# Designing a minibinder for an Oceanibaculum PAS domain

The target was a PAS domain-containing protein from Oceanibaculum.

Target sequence: MAMNDTSKGADTVPGALPAEDTPPLVNSPRDDAIADYGMDIQSPMLMRLYELWRSRRVGGKLPARGDFDPVEMKECLGNIFILEYVPELDNFRYTLIGTKIVNWVGVDNTGKLVDEIFDDRMRQFYKGLQARQLPVRTSGKVVWRGKDHVAYELVTLPLSDDKQVVNRFIGAMDFHMKC

Starting binder: MSESDDYKEDLIEKLEELKEILKEEFGIDFDEIDDEDEWDGREKRALKVAFKDAEKGEDYAEEVLDLLEFVFEDSFEELKKFIRKLRRRYERRR

Predicted complex (target, then binder):
């Protein structure tokens, strides 16, 4: 399948090339997942987290990890995940995977690097978000209990403790069982 | 004594074990946390309320564990393992 850069048709200056040292935006971070940079969030829980994240931006700068009050998030804390950038490895490590995510996914990957769990495409996905300080919505599917496909929606939201470099992501996953 | 009362007493005991782990391993003493100066007041208030409600034997144990995991993330593996073990006990009662 040929690579299709549809964003090029909307915002591209003829003859201009993207900066080659900037990691590309990934449209399919996994085989069964689609990235949506337009943030067309369907889950009310994920929308509340996104709105909270937006409300913590001051002067156009990204929120820090410490800007999130767990009282305001308590109904979704079990659906939260957090990634930490590890500069010496140029990689990302999960420092929190909520128990509801573990229950649906079937494994607790807390402490592992993205490359240990997935592959380089997923790492490049986070690198692209990091470089551009972009939030993203992702939708996809997982197999649950070997019999059913479980649809999910998630948001991944960049954080910066120094207000300059993305050093963490906070996100949440919402799962939908087809019955 | 009912099974519900036995379960609640076991949960309270496990929550006290969690407080002791935090005190011994991280030097954090929830019984002696100063007011708003040591921690972000919002997190401190949330944890104090959640532990107090859990001591009453109410159905807030999951909220305490979610709060602990959010606050500490994976900074201490033994705490995370203990929390996961306690959650399995709680789920069997639900």
């Amino acid at each position: 399948m040929a690579m299709n850069d549809t964003s090029k048709g909307a915002d591209t200056v003829p003859g201009a090339l993207p900066a080659e040292d900037t990691p590309p935006l990934v449209n399919s971070p996994r085989d069964d997942a689609i990235a949506d940079y337009g943030m067309d969030i369907q889950s009310p829980m994920l929308m509340r987290l996104y709105e909270l994240w937006r409300s913590r931006r001051v002067g156009g700068k990204l929120p820090a990890r410490g800007d999130f009050d767990p009282v305001e998030m308590k109904e979704c804390l079990g659906n939260i995940f957090i990634l930490e950038y590890v500069p010496e490895l140029d990689n990302f490590r999960y420092t929190l995977i909520g128990t509801k995510i573990v229950n649906w996914v079937g494994v607790d990957n807390t402490g592992k690097l993205v490359d240990e769990i997935f592959d380089d495409r997923m790492r490049q996905f986070y690198k692209g978000l990091q470089a551009r300080q972009l939030p993203v919505r992702t939708s996809g599917k997982v197999v649950w209990r070997g019999k059913d496909h479980v649809a999910y929606e998630l948001v991944t939201l960049p954080l910066s403790d120094d207000k300059q470099v993305v050093n963490r992501f906070i996100g949440a996953m919402d799962f939908h069982m087809k019955c | 004594m009912s099974e519900s009362d036995d379960y609640k007493e076991d949960l309270i005991e496990k929550l006290e074990e969690l407080k002791e782990i935090l005190k011994e391993e991280f030097g954090i003493d929830f019984d002696e946390i100063d007011d708003e100066d040591e921690w972000d007041g919002r997190e401190k208030r949330a944890l104090k309320v959640a532990f107090k409600d859990a001591e009453k034997g109410e159905d807030y144990a999951e909220e305490v564990l979610d709060l602990l995991e959010f606050v500490f993330e994976d900074s201490f593996e033994e705490l995370k393992k203990f929390i996961r073990k306690l959650r399995r006990r709680y789920e069997r009662r639900r």

Every structure here was a computer model, and every binding outcome a prediction drawn from those models.

## Around the target's Asp69 and Leu77

Let's begin with arginine 42 to asparagine and glutamate 62 to glutamine, which left predicted binding about where it was. In the binder's helix 2, Arg42 had rested against the target's Asp69, a contact asparagine lost. In helix 3, Gln62 gained a hydrogen bond to the target's Thr99. Perhaps loss and gain cancelled. The starting design remained the parent, our best design so far.

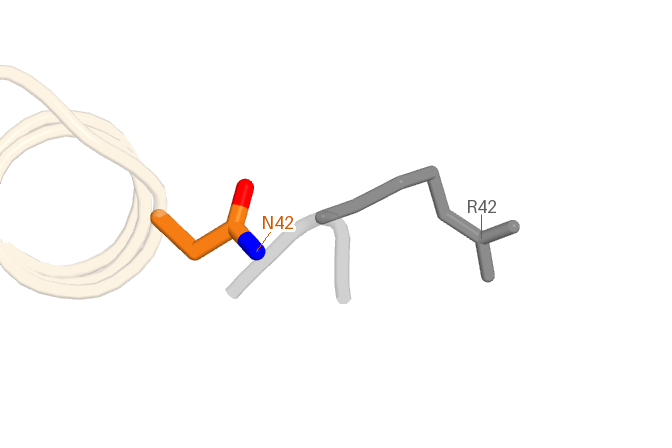
Arginine 42 to asparagine, with the old binder overlaid on the new pose and no target residue near enough to draw; close-ups show old side chains in gray, new ones in orange and target residues in blue. Throughout, dashed lines are the polar contacts of just the one model drawn; a bond that most other predictions lack is treated as absent in the text.

The next candidate carried aspartate 66 to valine and leucine 67 to phenylalanine. Its predicted binding was judged far worse. Both original helix 3 residues had leaned on the target's Leu77, and Leu67 also on its Pro70. The model could not place the edited binder reliably, so there were no new contacts to interpret.

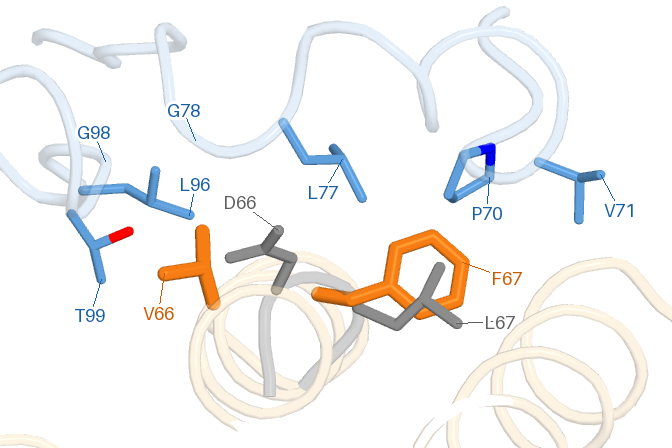
Leucine 67 to phenylalanine and aspartate 66 to valine, near target residues including Pro70, Leu77 and Thr99.

## The outer positions and the target's Lys74

With glutamate 17 to glutamine and glutamate 77 to proline, the binder was a far stronger predicted hit. Neither position, in helices 1 and 4 respectively, held a steady target contact before or after, so the effect was presumably indirect.

The binder did shift. Its Val49 and Asp53 reached the target's Lys74, the aspartate through a salt bridge, and its Glu62 settled against the target's Thr99. Meanwhile, its Asp74 gave up a salt bridge to the target's Arg93. Both edits went into the new parent.

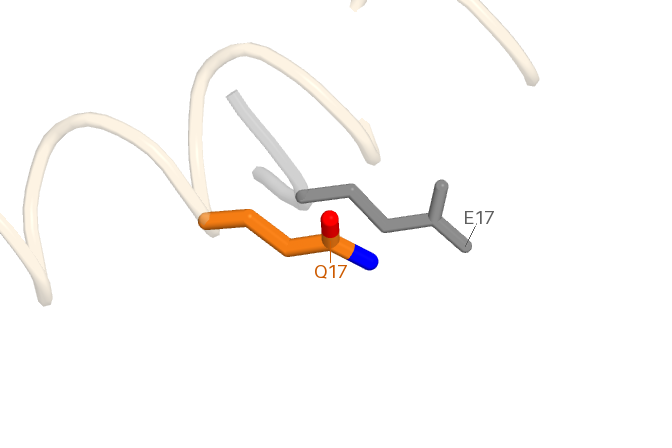
Glutamate 17 to glutamine, with no target residue close enough to appear.

The form with valine 49 to alanine and glutamate 62 to proline was predicted to grip less tightly. The binder's Val49 had touched the target's Val71 and Lys74, while its Glu62 had met Thr99 and hydrogen-bonded to Asn103. Neither replacement kept those contacts, and the pose moved. Alanine may have been too short, and proline may have disturbed helix 3.

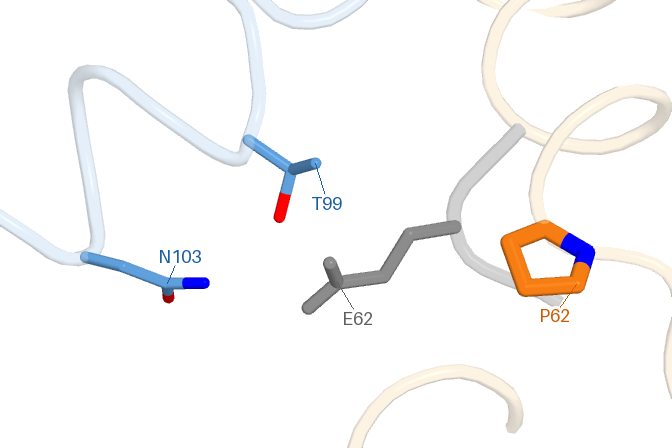
Glutamate 62 to proline, beside the target's Thr99 and Asn103.

Glutamate 63 to glutamine with arginine 84 to tyrosine shifted predicted binding sharply for the worse. The binder's Gln63 still touched the target's Lys74, but without glutamate's salt bridge. In helix 4, Arg84 had paired with the target's Asp108 and rested on Thr110; tyrosine did neither. Each edit removed a complementary charge, so either could have been responsible.

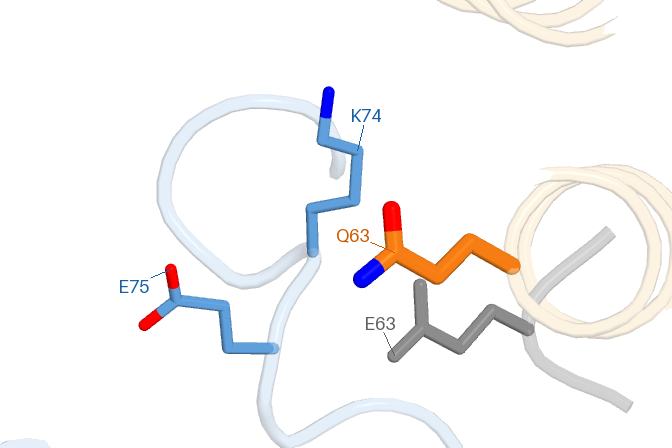
Glutamate 63 to glutamine, beside the target's Lys74 and Glu75.

Next came aspartate 53 to alanine and glutamate 91 to aspartate, and modelled binding was judged worse. The binder's Ala53 lost the salt bridge to the target's Lys74. Shortening its loop residue 91 withdrew a negative charge from near the target's Asp108, which might have been expected to help. But the binder also moved, and although its Glu25 picked up the lysine, its Val49 and Glu62 lost their contacts.

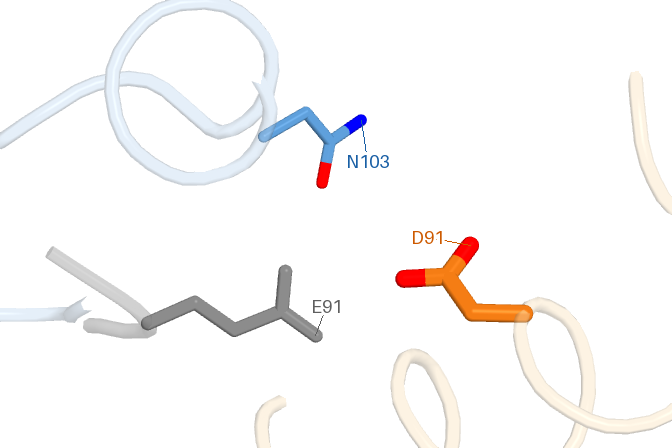
Glutamate 91 to aspartate near the target's Asn103, with the old binder overlaid on the new pose.

## Around the target's Ile97, Thr99 and Asp108

The candidate with alanine 46 to leucine and glutamate 69 to arginine was a far weaker predicted hit. The binder's Ala46 had only grazed the target's Val71, and leucine found no steady contact. Its Glu69 had just brushed the target's Leu96, whereas arginine lay against that leucine, hydrogen-bonded to the Ile97 backbone and paired with Asp108.

Notice, though, that the pose shifted, taking the binder's Val49 and Asp53 off the target's Lys74. Attractive local contacts may have come at the expense of the overall fit.

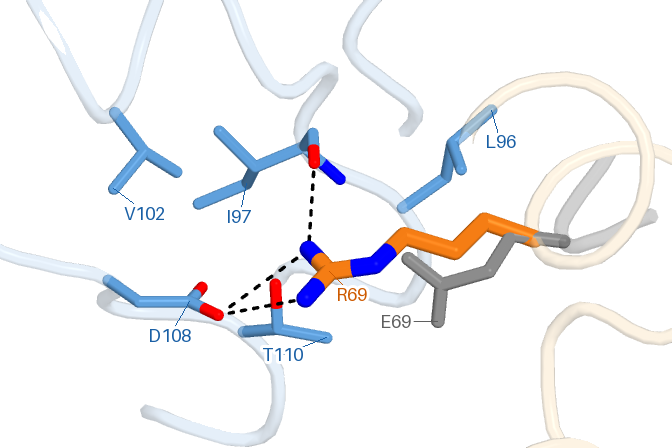
Glutamate 69 to arginine, among target residues including Leu96, Ile97 and Asp108.

With glutamate 62 to lysine and arginine 87 to methionine, the modelled grip was much looser. The binder's Lys62 lost glutamate's contacts with the target's Thr99 and Asn103. In helix 4, Met87 still touched Thr99, but could not reproduce arginine's hydrogen bond to the target's Ile97 backbone or its salt bridge to Asp108. Nonpolar contact alone seemed a poor substitute, though the lysine may have shared the blame.

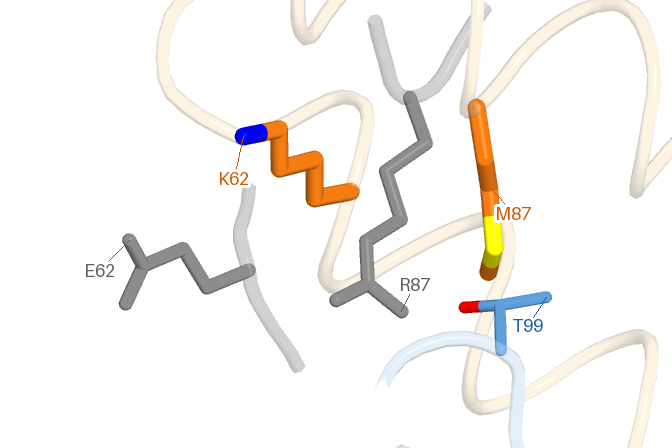
Arginine 87 to methionine and glutamate 62 to lysine near the target's Thr99, with the old binder overlaid on the new pose.

## Helix 3 and the target's Pro70 and Arg65

Leucine 67 to methionine with glutamate 91 to leucine left predicted binding essentially unchanged. The binder's flexible Met67 kept leucine's contacts with the target's Pro70 and Leu77 and extended to Val71 and Lys74. Its Leu91 touched the target's Thr99 and removed the like charge near Asp108. However, its Arg84 lost the salt bridge to that aspartate, possibly offsetting the gains. The parent stayed.

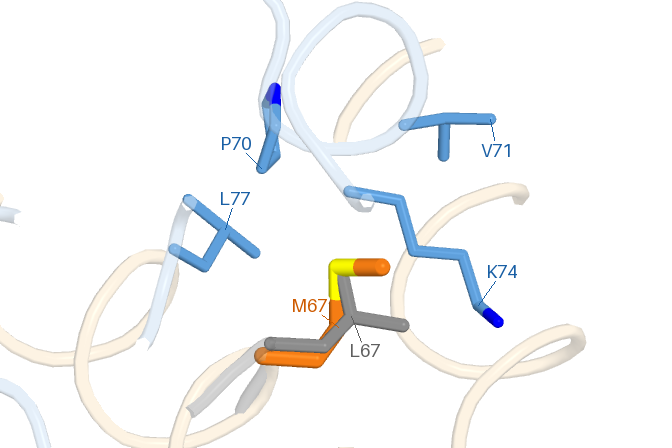
Leucine 67 to methionine, against the target's Pro70, Val71, Lys74 and Leu77.

Then came glutamate 62 to asparagine and glutamate 73 to valine, and predicted binding was judged better. The binder's Asn62 stayed against the target's Thr99 but lost the hydrogen bond to Asn103. Its Glu73 had formed a salt bridge with the target's Arg65, hydrogen-bonded to Thr95 and touched Ile82 and Leu96; valine kept no steady contact.

The binder's Glu91 did gain a contact with the target's Thr99, but the contacts hardly explained the improvement. Possibly a charged group at position 73 had been costly to shield from water. This candidate became the parent, with both edits.

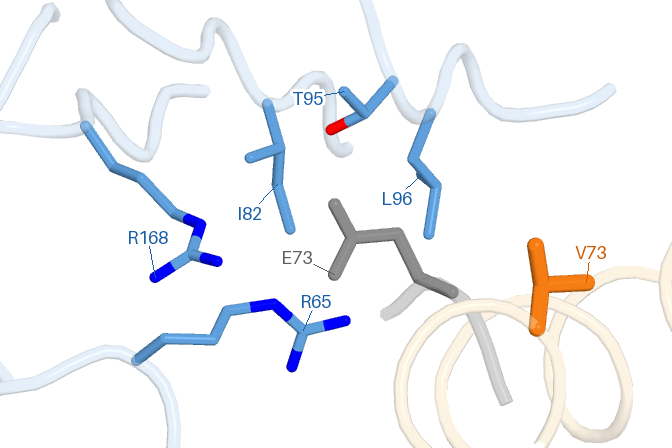
Glutamate 73 to valine, near target residues including Arg65, Ile82, Thr95 and Leu96.

The binder with aspartate 6 to glutamate and leucine 67 to phenylalanine was a much weaker predicted hit. Its Asp6, in helix 1, had no steady target contact, while its Leu67 had sat against the target's Pro70 and Leu77. No dependable pose emerged. Since the first edit was conservative, suspicion fell on the ring.

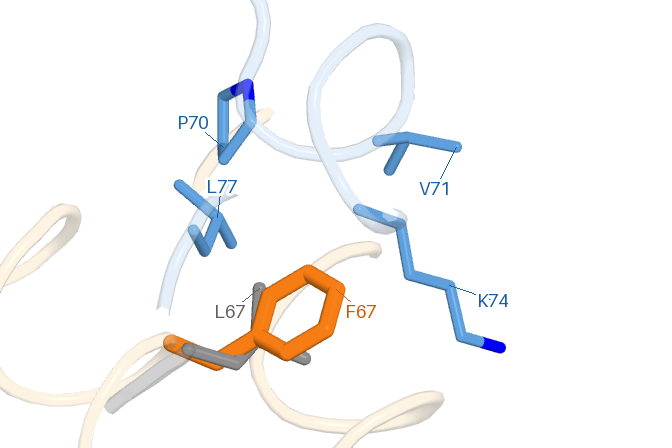
Leucine 67 to phenylalanine, near the target's Pro70, Val71, Lys74 and Leu77.

The form combining asparagine 62 to glutamate with leucine 67 to phenylalanine was predicted to hold far less tightly. The binder's Glu62 regained its hydrogen bond to the target's Asn103, and its Phe67 touched Pro70, Val71 and Leu77, so the contacts offered little explanation. Still, every candidate with Phe67 had fared badly, while methionine had been tolerated. I would infer that a rigid ring fitted poorly, although that edit was never tested alone.

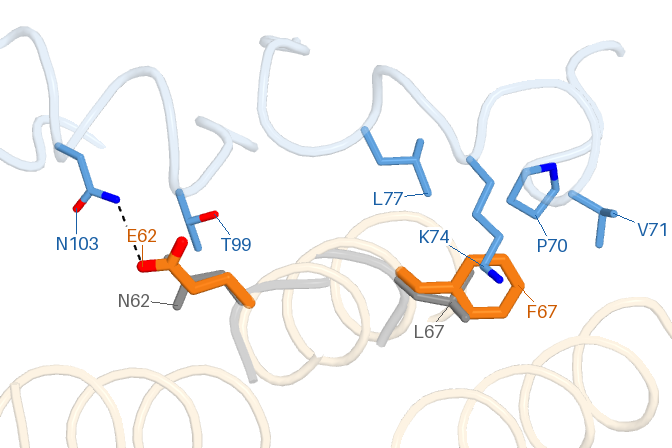
Leucine 67 to phenylalanine and asparagine 62 to glutamate, with target residues including Pro70, Leu77, Thr99 and Asn103.

## Helix 4 and the target's nonpolar patch

Aspartate 53 to alanine with arginine 87 to phenylalanine moved predicted binding strongly in the unfavorable direction. The binder's Ala53 again lost the salt bridge to the target's Lys74, and its Phe87 kept none of arginine's contacts with Ile97, Thr99 and Asp108. As with methionine, an uncharged side chain apparently could not serve this polar site, though the alanine probably contributed.

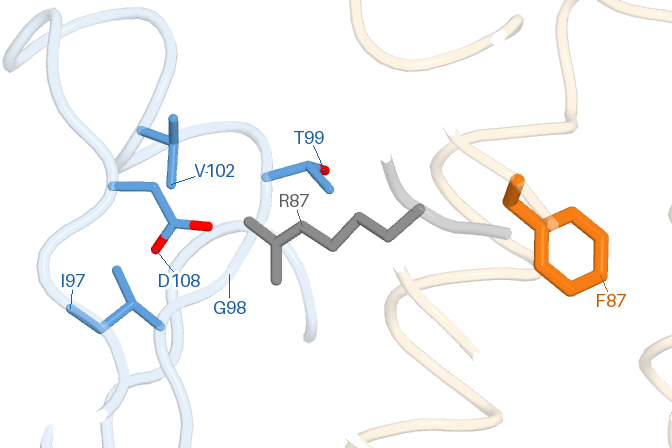
Arginine 87 to phenylalanine, near target residues including Ile97, Thr99 and Asp108.

For alanine 46 to glycine with arginine 84 to glutamine, modelled binding was judged far worse. The binder's residue 46 only skimmed the target's Val71 either way. Its Gln84 scarcely reached the target's Asp108 and Thr110, and the salt bridge was gone. That suggested a need for arginine's length and charge, although glycine could also have loosened helix 2.

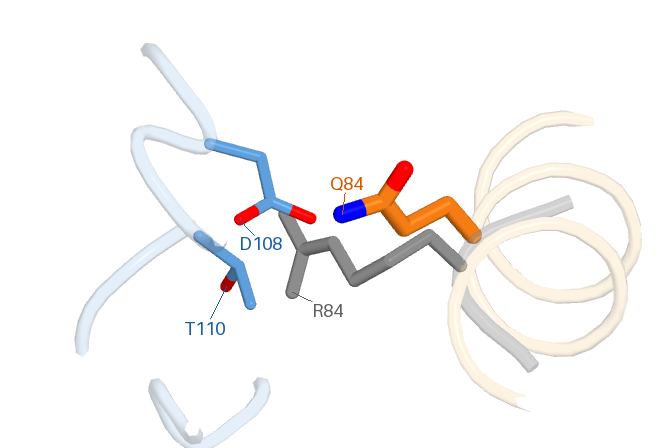
Arginine 84 to glutamine beside the target's Asp108 and Thr110, with the old binder overlaid on the new pose.

The candidate with phenylalanine 70 to isoleucine and arginine 84 to glutamine was a far weaker predicted hit. The binder's Phe70 had nestled among the target's Arg65, Pro70, Met73, Leu77, Ile80, Leu96 and Ile170, with a backbone hydrogen bond to the arginine. The edited binder had no reliable pose. Isoleucine may have underfilled that patch, but Gln84 had already accompanied a large setback, so the effects could not be separated.

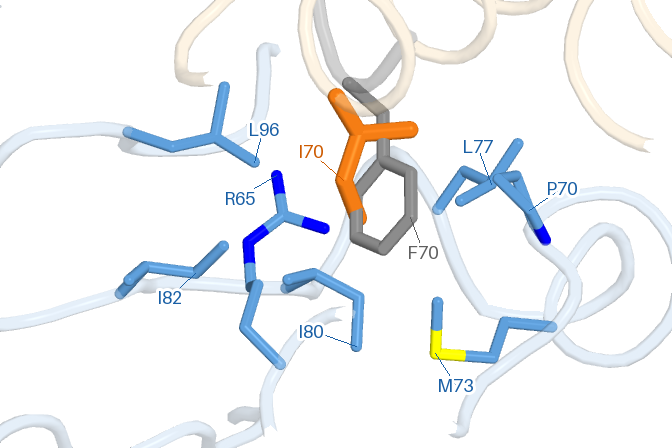
Phenylalanine 70 to isoleucine, among target residues including Arg65, Met73, Leu77, Ile80 and Leu96.

## What this target wants

The best design carried glutamate 17 to glutamine, glutamate 62 to asparagine, glutamate 73 to valine and glutamate 77 to proline. Its interface was modelled with confidence, and its predicted binding was far better than the starting design's.

Final binder: MSESDDYKEDLIEKLEQLKEILKEEFGIDFDEIDDEDEWDGREKRALKVAFKDAEKGEDYANEVLDLLEFVFVDSFPELKKFIRKLRRRYERRR

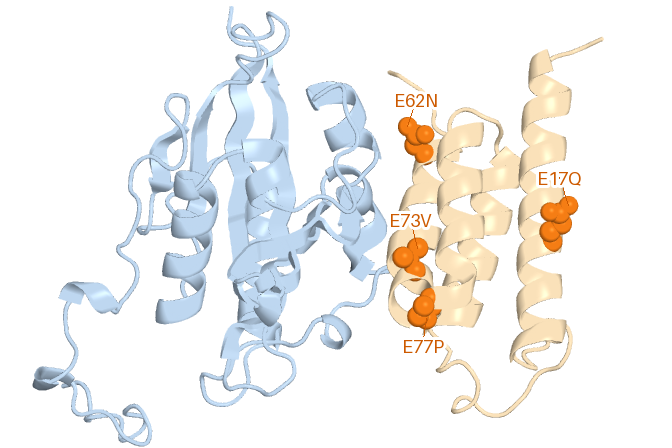
The final complex, with the target in pale blue, the binder in pale orange and side chains that differ from the start as orange spheres.

Because edits came in pairs, the lessons for single positions remained inferences. At the center, the predictions favored the binder's Phe70 in the target's nonpolar patch, with leucine or methionine at binder position 67 against the target's Pro70 and Leu77. Beside them, the binder's Asp66 hydrogen-bonded to the target's Thr99.

Around that center, they favored complementary charges: the binder's Arg84 and Arg87 facing the target's Asp108, and its Asp53, alongside Val49, facing the target's Lys74. The final model also paired the binder's Arg45 with the target's Asp69, and its Asp74 with the target's Arg65. Binder position 62 did best as a small polar asparagine, in company with Val73.

The predictions argued against a ring at binder position 67, proline or lysine at 62, and removing the charge at 53, 84 or 87. They also cautioned against choosing edits for added contacts alone, since the largest predicted gain came from positions with no steady hold on the target.